# Minibinder variants against the Candida albicans flavohemoprotein globin domain

The target is the globin domain of Candida albicans flavohemoprotein.

Target sequence: QLTPAQIKIILDTVPILEEAGETLTQKFYQRMIGNYDEVKPFFNTTDQKLLRQPKILAFALLNYAKNIEDLTPLTDFVKQIVVKHIGLQVLPEHYPIVGTCLIQTMVELLPPEIANKDFLEAWTIAYGNLAKLLIDLEA

Starting binder sequence: SARLYAFIVIIVALIAMFIDDDDDLEELFEDMYEYILDLFDKAIREGDKEEYKSVEKFESTLRDFMSLFYSDEEYERIKRRAERRRQ

In silico complex, binder last:
């Protein structure tokens, strides 16, 4: 679904994510919490979890970008790990909201010559592909 | 196969974001390390040197991720628990 040009854009993001990925994910979490008042009570009790989640997401985003060409279809092992640990309780309708917030955060933090139309389109598609995989895991 | 392992680490990271219980988180990582040990055993039995290198990269990536949660001492404890569970 990604074109070769879009894959290159994602791969070129890798040095940016290595340098500033945690800053990006910290701002993303601030935007999510700020835009969805109903989620604030769920995030007010565990300071250590709030400190770790941007780091975890930054790790995941970096590794997704690094491996954008090479992702393999889901296997039975991956499905077994998800089922046993039941970590993904996000509803399918929440993934577009998360994607919109991620793109908005990139627009806010990155220079316009980097976060241009082609960049944002490539990341919109890349996120959509990841969201579809996560939705399929939960089906 | 190195491609599969990179994807698995991404999925494990996403699962870990939603685990609140410290014991459940340790169990996730024990399960992952047991899987890695099985992969090493298979690569050795089959004489597959490329797969062995892929599994080494997988283990290294998982250890990097686990360093967000655990000291080196805690990592070694989780590793030893996974080894005992296999036997």
């Amino acid at each position: 679904q990604l074109t070769p040009a879009q894959i290159k854009i994602i791969l070129d993001t890798v040095p940016i994510l290595e340098e500033a990925g945690e800053t990006l994910t910290q701002k993303f979490y601030q935007r999510m919490i700020g835009n969805y008042d109903e989620v604030k009570p769920f995030f007010n009790t565990t300071d250590q979890k709030l400190l770790r989640q941007p780091k975890i997401l930054a790790f995941a985003l970096l590794n997704y970008a690094k491996n954008i060409e090479d992702l393999t279809p889901l296997t039975d092992f991956v499905k077994q790990i998800v089922v046993k640990h039941i970590g993904l309780q996000v509803l399918p309708e929440h993934y577009p909201i998360v994607g919109t917030c991620l793109i908005q955060t990139m627009v806010e933090l990155l220079p316009p010559e980097i976060a241009n139309k082609d960049f944002l389109e490539a990341w919109t598609i890349a996120y959509g592909n990841l969201a579809k995989l996560l939705i399929d895991l939960e089906a | 196969s190195a491609r599969l392992y990179a994807f698995i680490v991404i999925i494990v990271a996403l699962i870990a974001m939603f685990i609140d219980d410290d014991d459940d988180l340790e169990e996730l990582f024990e399960d992952m390390y047991e899987y890695i040990l099985d992969l090493f055993d298979k690569a050795i039995r089959e004489g597959d040197k490329e797969e062995y290198k892929s599994v080494e990269k997988f283990e290294s990536t998982l250890r990097d991720f686990m360093s967000l949660f655990y000291s080196d001492e805690e990592y070694e404890r989780i590793k030893r628990r996974a080894e005992r569970r296999r036997q």

All structures and binding changes described here are computational predictions, not measurements.

## Asp24Ser/Phe69Glu

Asp24Ser/Phe69Glu leaves predicted affinity about level with the starting design, which remains the baseline. Binder Glu69 keeps the phenylalanine's contacts with target Arg52 and Ile56 and adds a salt bridge to that arginine, without evident net benefit. Binder position 24 only grazes target His85 in either form.

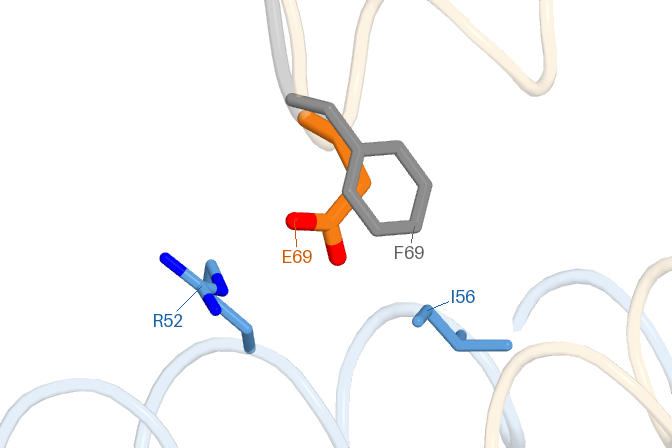
Phe69Glu beside target Arg52 and Ile56, with the old side chain gray, the new one orange and target residues blue. Only one of the repeated predictions is pictured each time, with dashes for its possible hydrogen bonds; only those that persist from model to model count as bonds in the text.

## Phe7Thr/Tyr35Asp

With Phe7Thr/Tyr35Asp, predicted binding is essentially unchanged, and the baseline stands. Binder position 7 trades hydrophobic contact with target Leu71, Leu74 and Leu133 for a hydrogen bond to the target Thr72 backbone. Binder Asp35 loses the tyrosine's contact with target Phe77, which binder Leu4 now reaches, perhaps compensating.

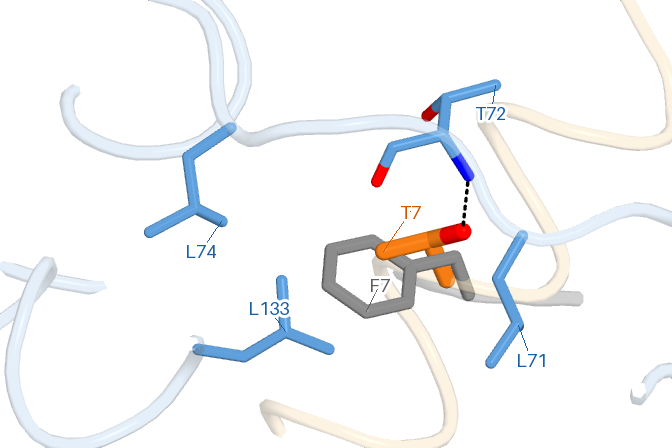
Phe7Thr with target Leu71, Thr72, Leu74 and Leu133.

## Phe65Leu

Phe65Leu raises predicted affinity and becomes the baseline. The leucine retains target Phe59 but gives up target Ile56, while binder Ala13 also comes against that phenylalanine. A smaller side chain may let the binder settle more comfortably around the target's ring.

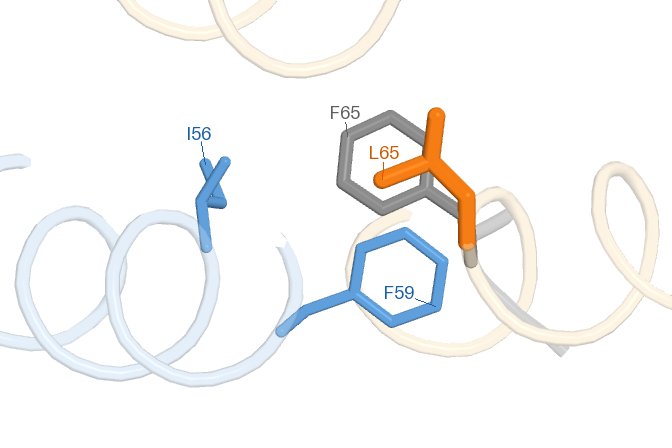
Phe65Leu with target Ile56 and Phe59.

## Met32Val/Phe69Ile

Met32Val/Phe69Ile is predicted to stabilize the complex, and both mutations are carried forward. Binder Ile69 meets target Arg52 and Ile56 as the phenylalanine did. Shortening binder residue 32 releases target Ile81, which binder Ile15 now touches. Reduced bulk may improve the fit, though neither mutation can be credited alone.

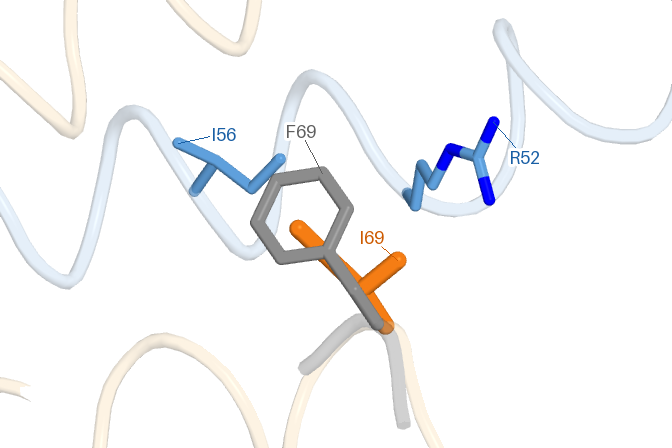
Phe69Ile with target Arg52 and Ile56.

## Asp20Thr/Leu68Glu

On introducing Asp20Thr/Leu68Glu, predicted affinity falls sharply, so the pair is dropped. Binder Leu68 lies against target Lys55, Ile56 and Phe59, whereas glutamate only skims target Arg52 and Lys55. Binder position 20 keeps its backbone hydrogen bond to target Lys49. Replacing hydrophobic cover with a charge is the likelier cause, although the mutations are not separated.

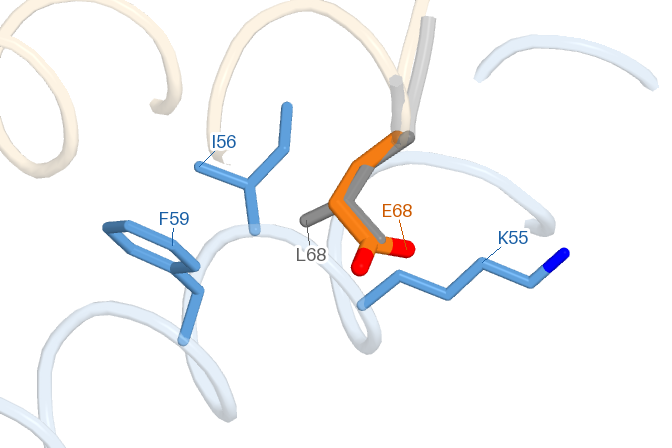
Leu68Glu with target Lys55, Ile56 and Phe59.

## Arg3His/Ile15Ser

Arg3His/Ile15Ser gives a comparable predicted binder and is not retained. Binder His3 keeps the arginine's contact with target Asp70 and adds a hydrogen bond. Binder Ser15 touches target Gly87 instead of Ile81, Val82 and Leu88, a loss of hydrophobic contact that the new bond may offset.

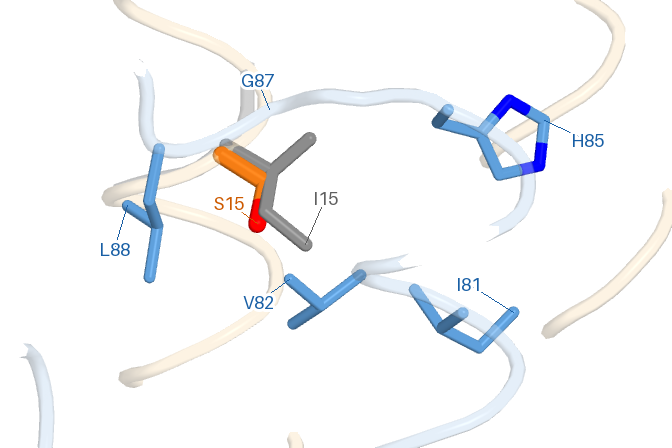
Ile15Ser with target Ile81, Val82, Gly87 and Leu88.

## Leu4Pro/Ile15Ala

Leu4Pro/Ile15Ala has little effect on predicted affinity, leaving the baseline in place. Binder position 4 shifts from target Thr75 to Asp70, and binder Ala15 meets target Ile86 in place of Ile81, Val82 and Leu88. A large side chain again appears dispensable at position 15.

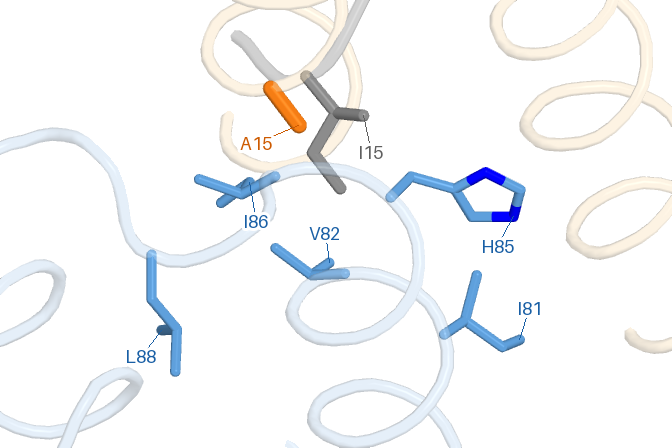
Ile15Ala with target Ile81, Val82, Ile86 and Leu88.

## Leu14Phe

Leu14Phe is predicted neither to stabilize nor to destabilize the complex, and is set aside. The ring keeps target Ala60, loses target Leu134 and reaches target Leu57, Leu61, Tyr64 and Leu130. Binder Ile8, Ile11 and Met17 lose contacts, possibly cancelling the benefit of this broader packing.

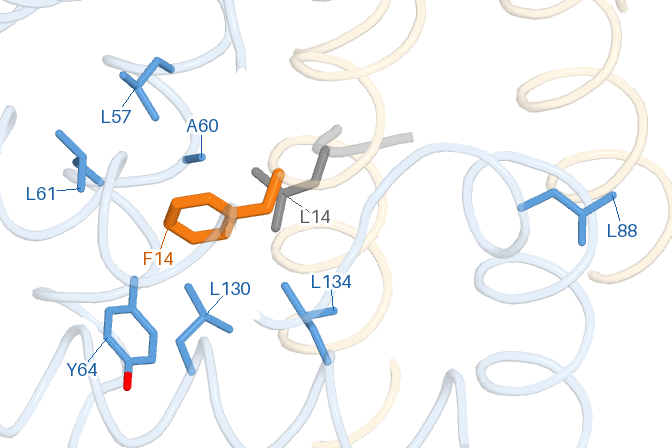
Leu14Phe with target Leu57, Ala60, Leu61, Tyr64, Leu130 and Leu134.

## Phe7Tyr/Met17Tyr

Under Phe7Tyr/Met17Tyr, predicted affinity holds steady and the baseline is unchanged. Binder Tyr7 keeps target Leu71, adds target Tyr64 and hydrogen-bonds to the target backbone at Asn67 and Asp70. Binder position 17 exchanges target Ile56 and Leu57 for Phe43, preserving its backbone bond to target Gln53. These gains and losses may balance.

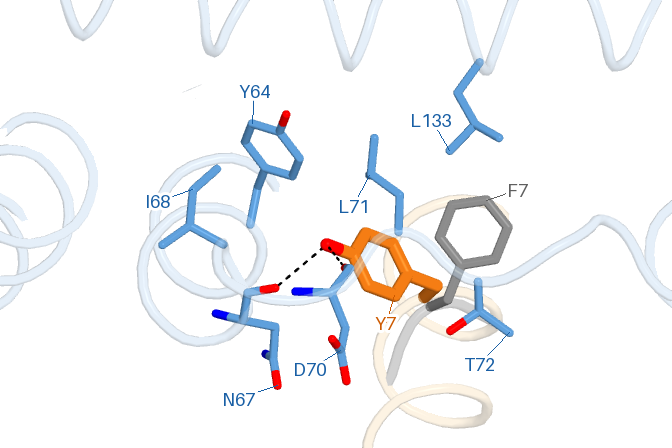
Phe7Tyr with target Tyr64, Asn67, Asp70 and Leu71.

## Ala6Gln/Phe18Met

Ala6Gln/Phe18Met roughly matches the baseline in predicted binding and is not adopted. Binder Gln6 touches target Asn67 more lightly than alanine does. Binder Met18 keeps target Val90 and replaces target Phe42 and Leu88 with Ile86, suggesting that a flexible hydrophobic residue can serve in this context.

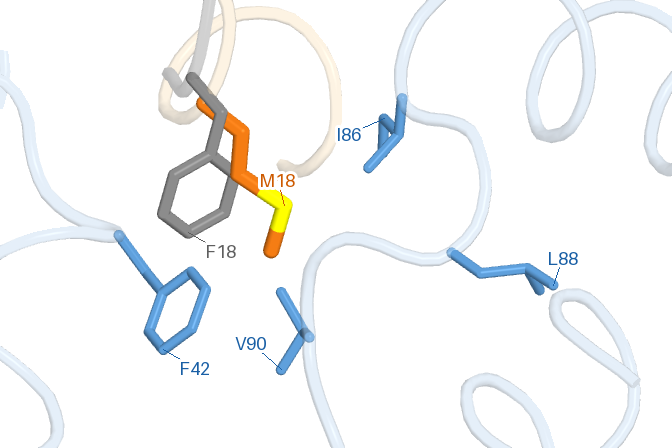
Phe18Met with target Phe42, Ile86, Leu88 and Val90.

## Leu4Tyr/Ala6Gln

Leu4Tyr/Ala6Gln yields a poorer predicted binder and is discarded. Binder Tyr4 extends beyond target Thr75 to Thr72 and Pro73, while binder Ile10, Ile11 and Leu14 each lose a contact. Binder Gln6, again only brushing target Asn67, is tolerated in the preceding design, so the bulky tyrosine is the more plausible cause.

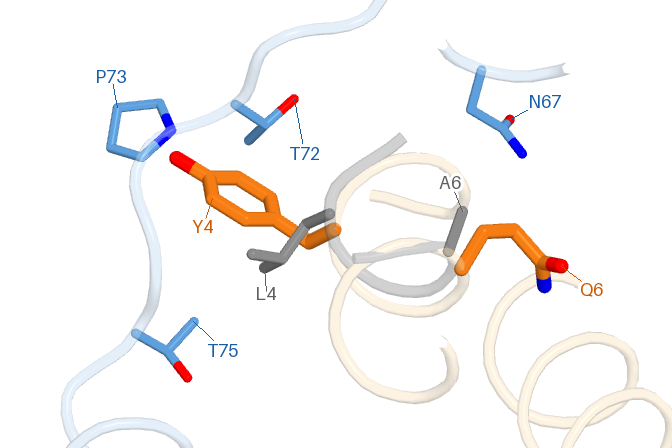
Leu4Tyr/Ala6Gln with target Asn67, Thr72, Pro73 and Thr75.

## Leu4Asn/Asp64Glu

With Leu4Asn/Asp64Glu, predicted affinity rises slightly, and this design becomes the baseline. Where leucine rested against target Thr75, binder Asn4 forms hydrogen bonds with target Asn67, Asp70 and Thr72, the latter two involving backbone atoms. The longer binder Glu64 reaches target Phe59, which aspartate scarcely met. Either change could supply the small gain.

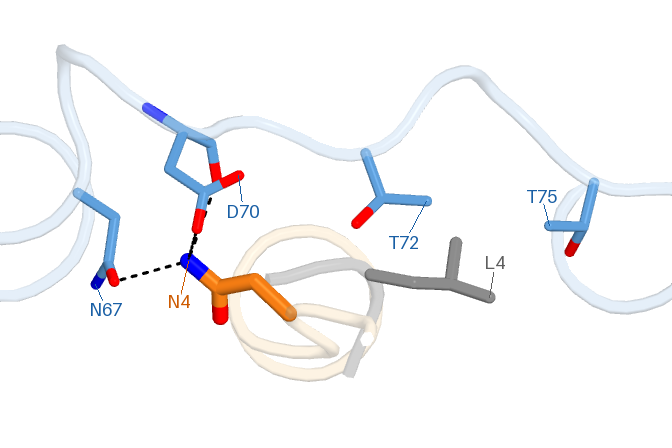
Leu4Asn with target Asn67, Asp70, Thr72 and Thr75.

## Ile8Leu/Thr61Asn

Ile8Leu/Thr61Asn makes no appreciable difference to predicted affinity and is not kept. Either isomer at binder position 8 contacts target Phe77 and Val78, and binder position 61 stays at the fringe of target Phe59. Such similar contacts are consistent with a neutral result.

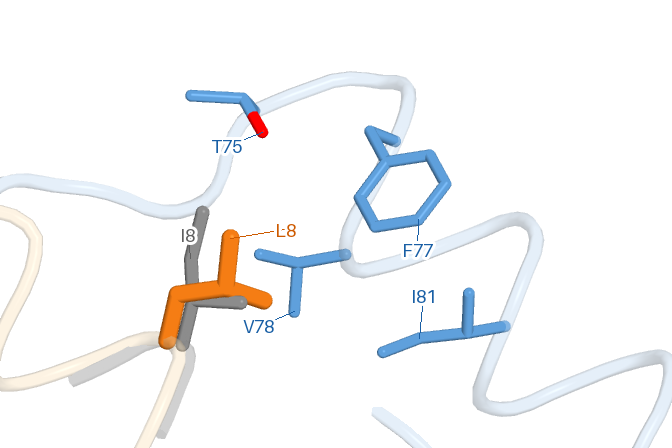
Ile8Leu with target Thr75, Phe77, Val78 and Ile81.

## Leu65Ser/Ile69Phe

Leu65Ser/Ile69Phe is predicted to bind about as well as the baseline, which stays. Binder Ser65 retains target Phe59 but loses target Ile56, and binder Phe69 meets target Arg52 and Ile56 just as isoleucine does. Position 65 seems to need little bulk, at least in this pairing.

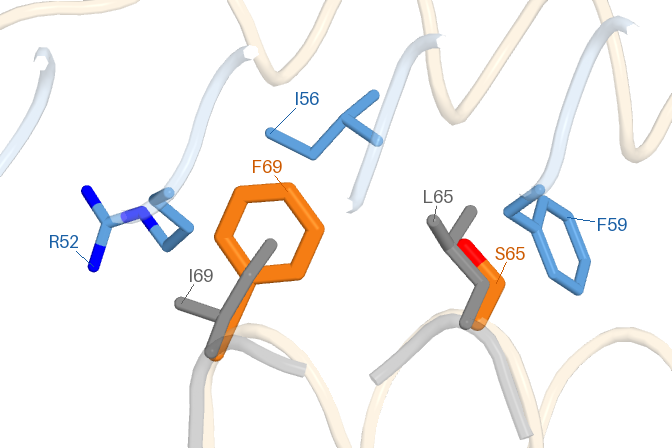
Leu65Ser/Ile69Phe with target Arg52, Ile56 and Phe59.

## Leu25Trp/Glu27Thr

For Leu25Trp/Glu27Thr, predicted affinity hardly moves, and neither mutation is carried forward. Binder Trp25 lies against target Lys49 and Arg52, where leucine only grazed the arginine. Binder Thr27 keeps target His85 but forfeits the salt bridge to target Lys84. Added packing may compensate for the lost charge pair.

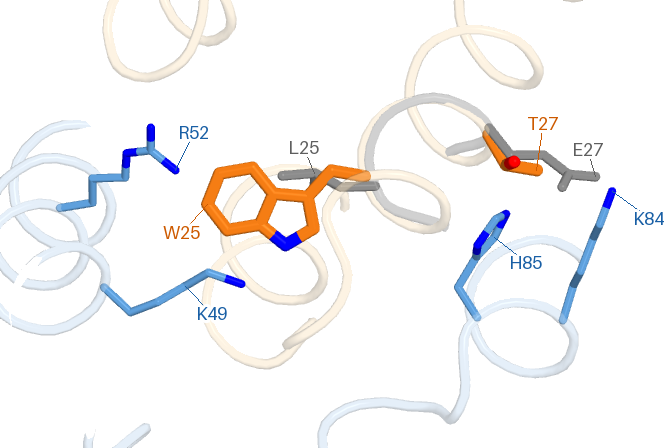
Leu25Trp/Glu27Thr with target Lys49, Arg52, Lys84 and His85.

## Val9Tyr/Ile19Asp

Val9Tyr/Ile19Asp produces a slightly better predicted binder, which becomes the baseline. Binder Tyr9 spans target Phe59 and Asn63, whereas valine reached only the former. Binder position 19, previously peripheral, now touches target Ile86 and makes a backbone hydrogen bond to target Lys49. Both aromatic packing and a negative charge near the lysine could contribute.

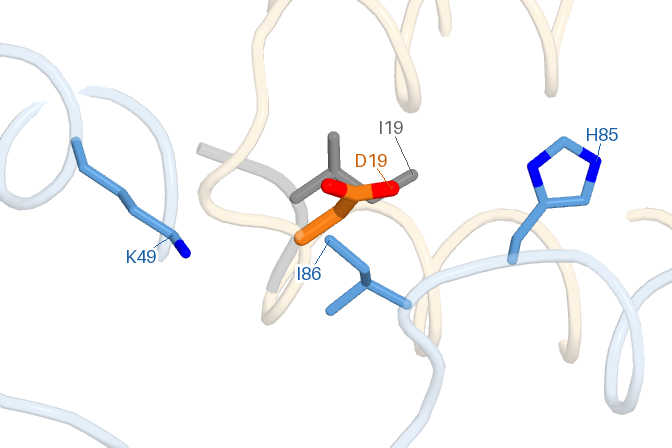
Ile19Asp with target Lys49, His85 and Ile86.

## Tyr9His/Leu65Phe

Tyr9His/Leu65Phe is predicted to destabilize the complex and is rejected. Binder His9 only brushes target Phe59 and Asn63, which tyrosine covered. Binder Phe65 regains target Ile56, but reverses a mutation that was favorable alone. Both changes may therefore worsen the fit around target Phe59.

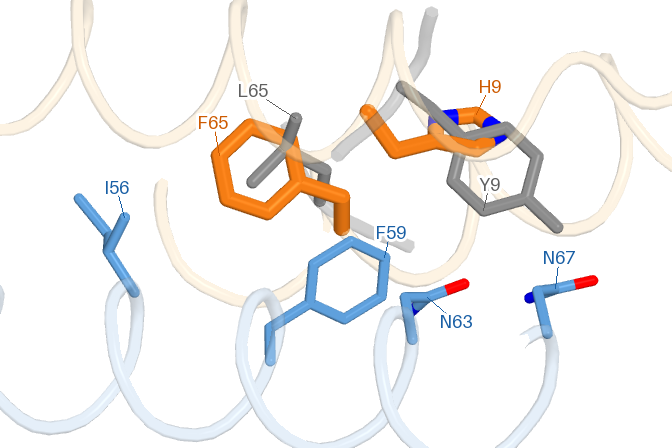
Tyr9His/Leu65Phe with target Ile56, Phe59, Asn63 and Asn67.

## Phe18Met/Asp19Ile

With Phe18Met/Asp19Ile, predicted affinity falls, and the baseline is retained. Binder Met18 keeps target Leu88 and gains target Ile86, but loses target Phe42, Phe43 and Val90. Binder Ile19 lacks the backbone bond to target Lys49. The earlier tolerance of methionine points toward position 19, although that design had a different background.

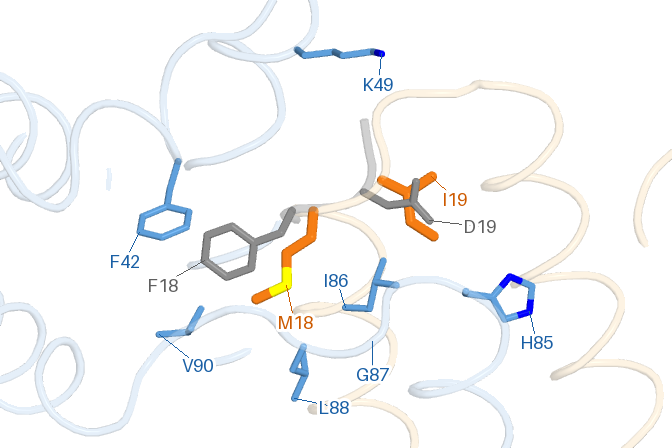
Phe18Met/Asp19Ile with target Phe42, Lys49, Ile86, Leu88 and Val90.

## Leu4Asn/Val9Tyr/Ile19Asp/Met32Val/Asp64Glu/Phe65Leu/Phe69Ile

The best design combines these seven mutations. Its predicted affinity is far above that of the starting design, and its interface is modelled with confidence.

Final binder sequence: SARNYAFIYIIVALIAMFDDDDDDLEELFEDVYEYILDLFDKAIREGDKEEYKSVEKFESTLRELMSLIYSDEEYERIKRRAERRRQ

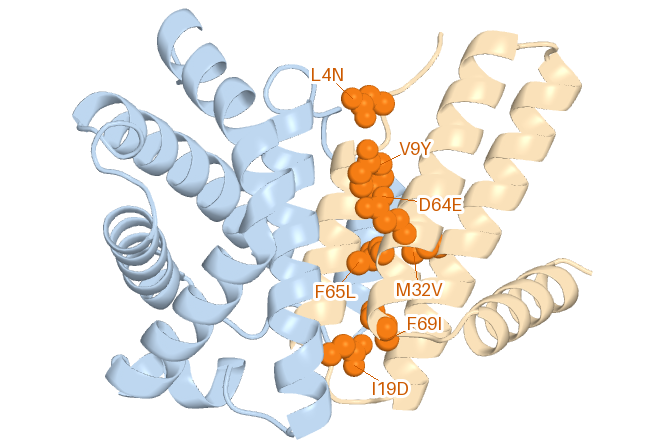
The whole final complex, with the target pale blue, the binder pale orange and side chains that differ from the start as orange spheres.

## What the target wants from a binder

The predictions favor a largely hydrophobic first helix, with binder Phe7, Ile8, Ile10, Ile11, Leu14, Met17 and Phe18 against the target's aliphatic and aromatic side chains. Binder positions 7 and 15 accept varied residues in the pairs tested, and extra bulk at 14 brings no clear gain.

Around target Ile56 and Phe59, the favored binder combination is aromatic Tyr9 with aliphatic Leu65, Leu68 and Ile69. Of the retained mutations, only Phe65Leu shows its benefit in isolation. Polar contacts complete the interface: binder Asn4 hydrogen-bonds around target Asp70, binder Asp19 and Asp20 engage target Lys49, and binder Asp24, Glu27 and Asp31 face target Lys84 and His85.

The predictions disfavor phenylalanine at binder position 65 and, on the evidence of paired mutations, tyrosine at 4, histidine at 9 and isoleucine in place of Asp19. The largest predicted loss accompanies Asp20Thr/Leu68Glu, which argues for keeping position 68 hydrophobic and, less certainly, position 20 acidic.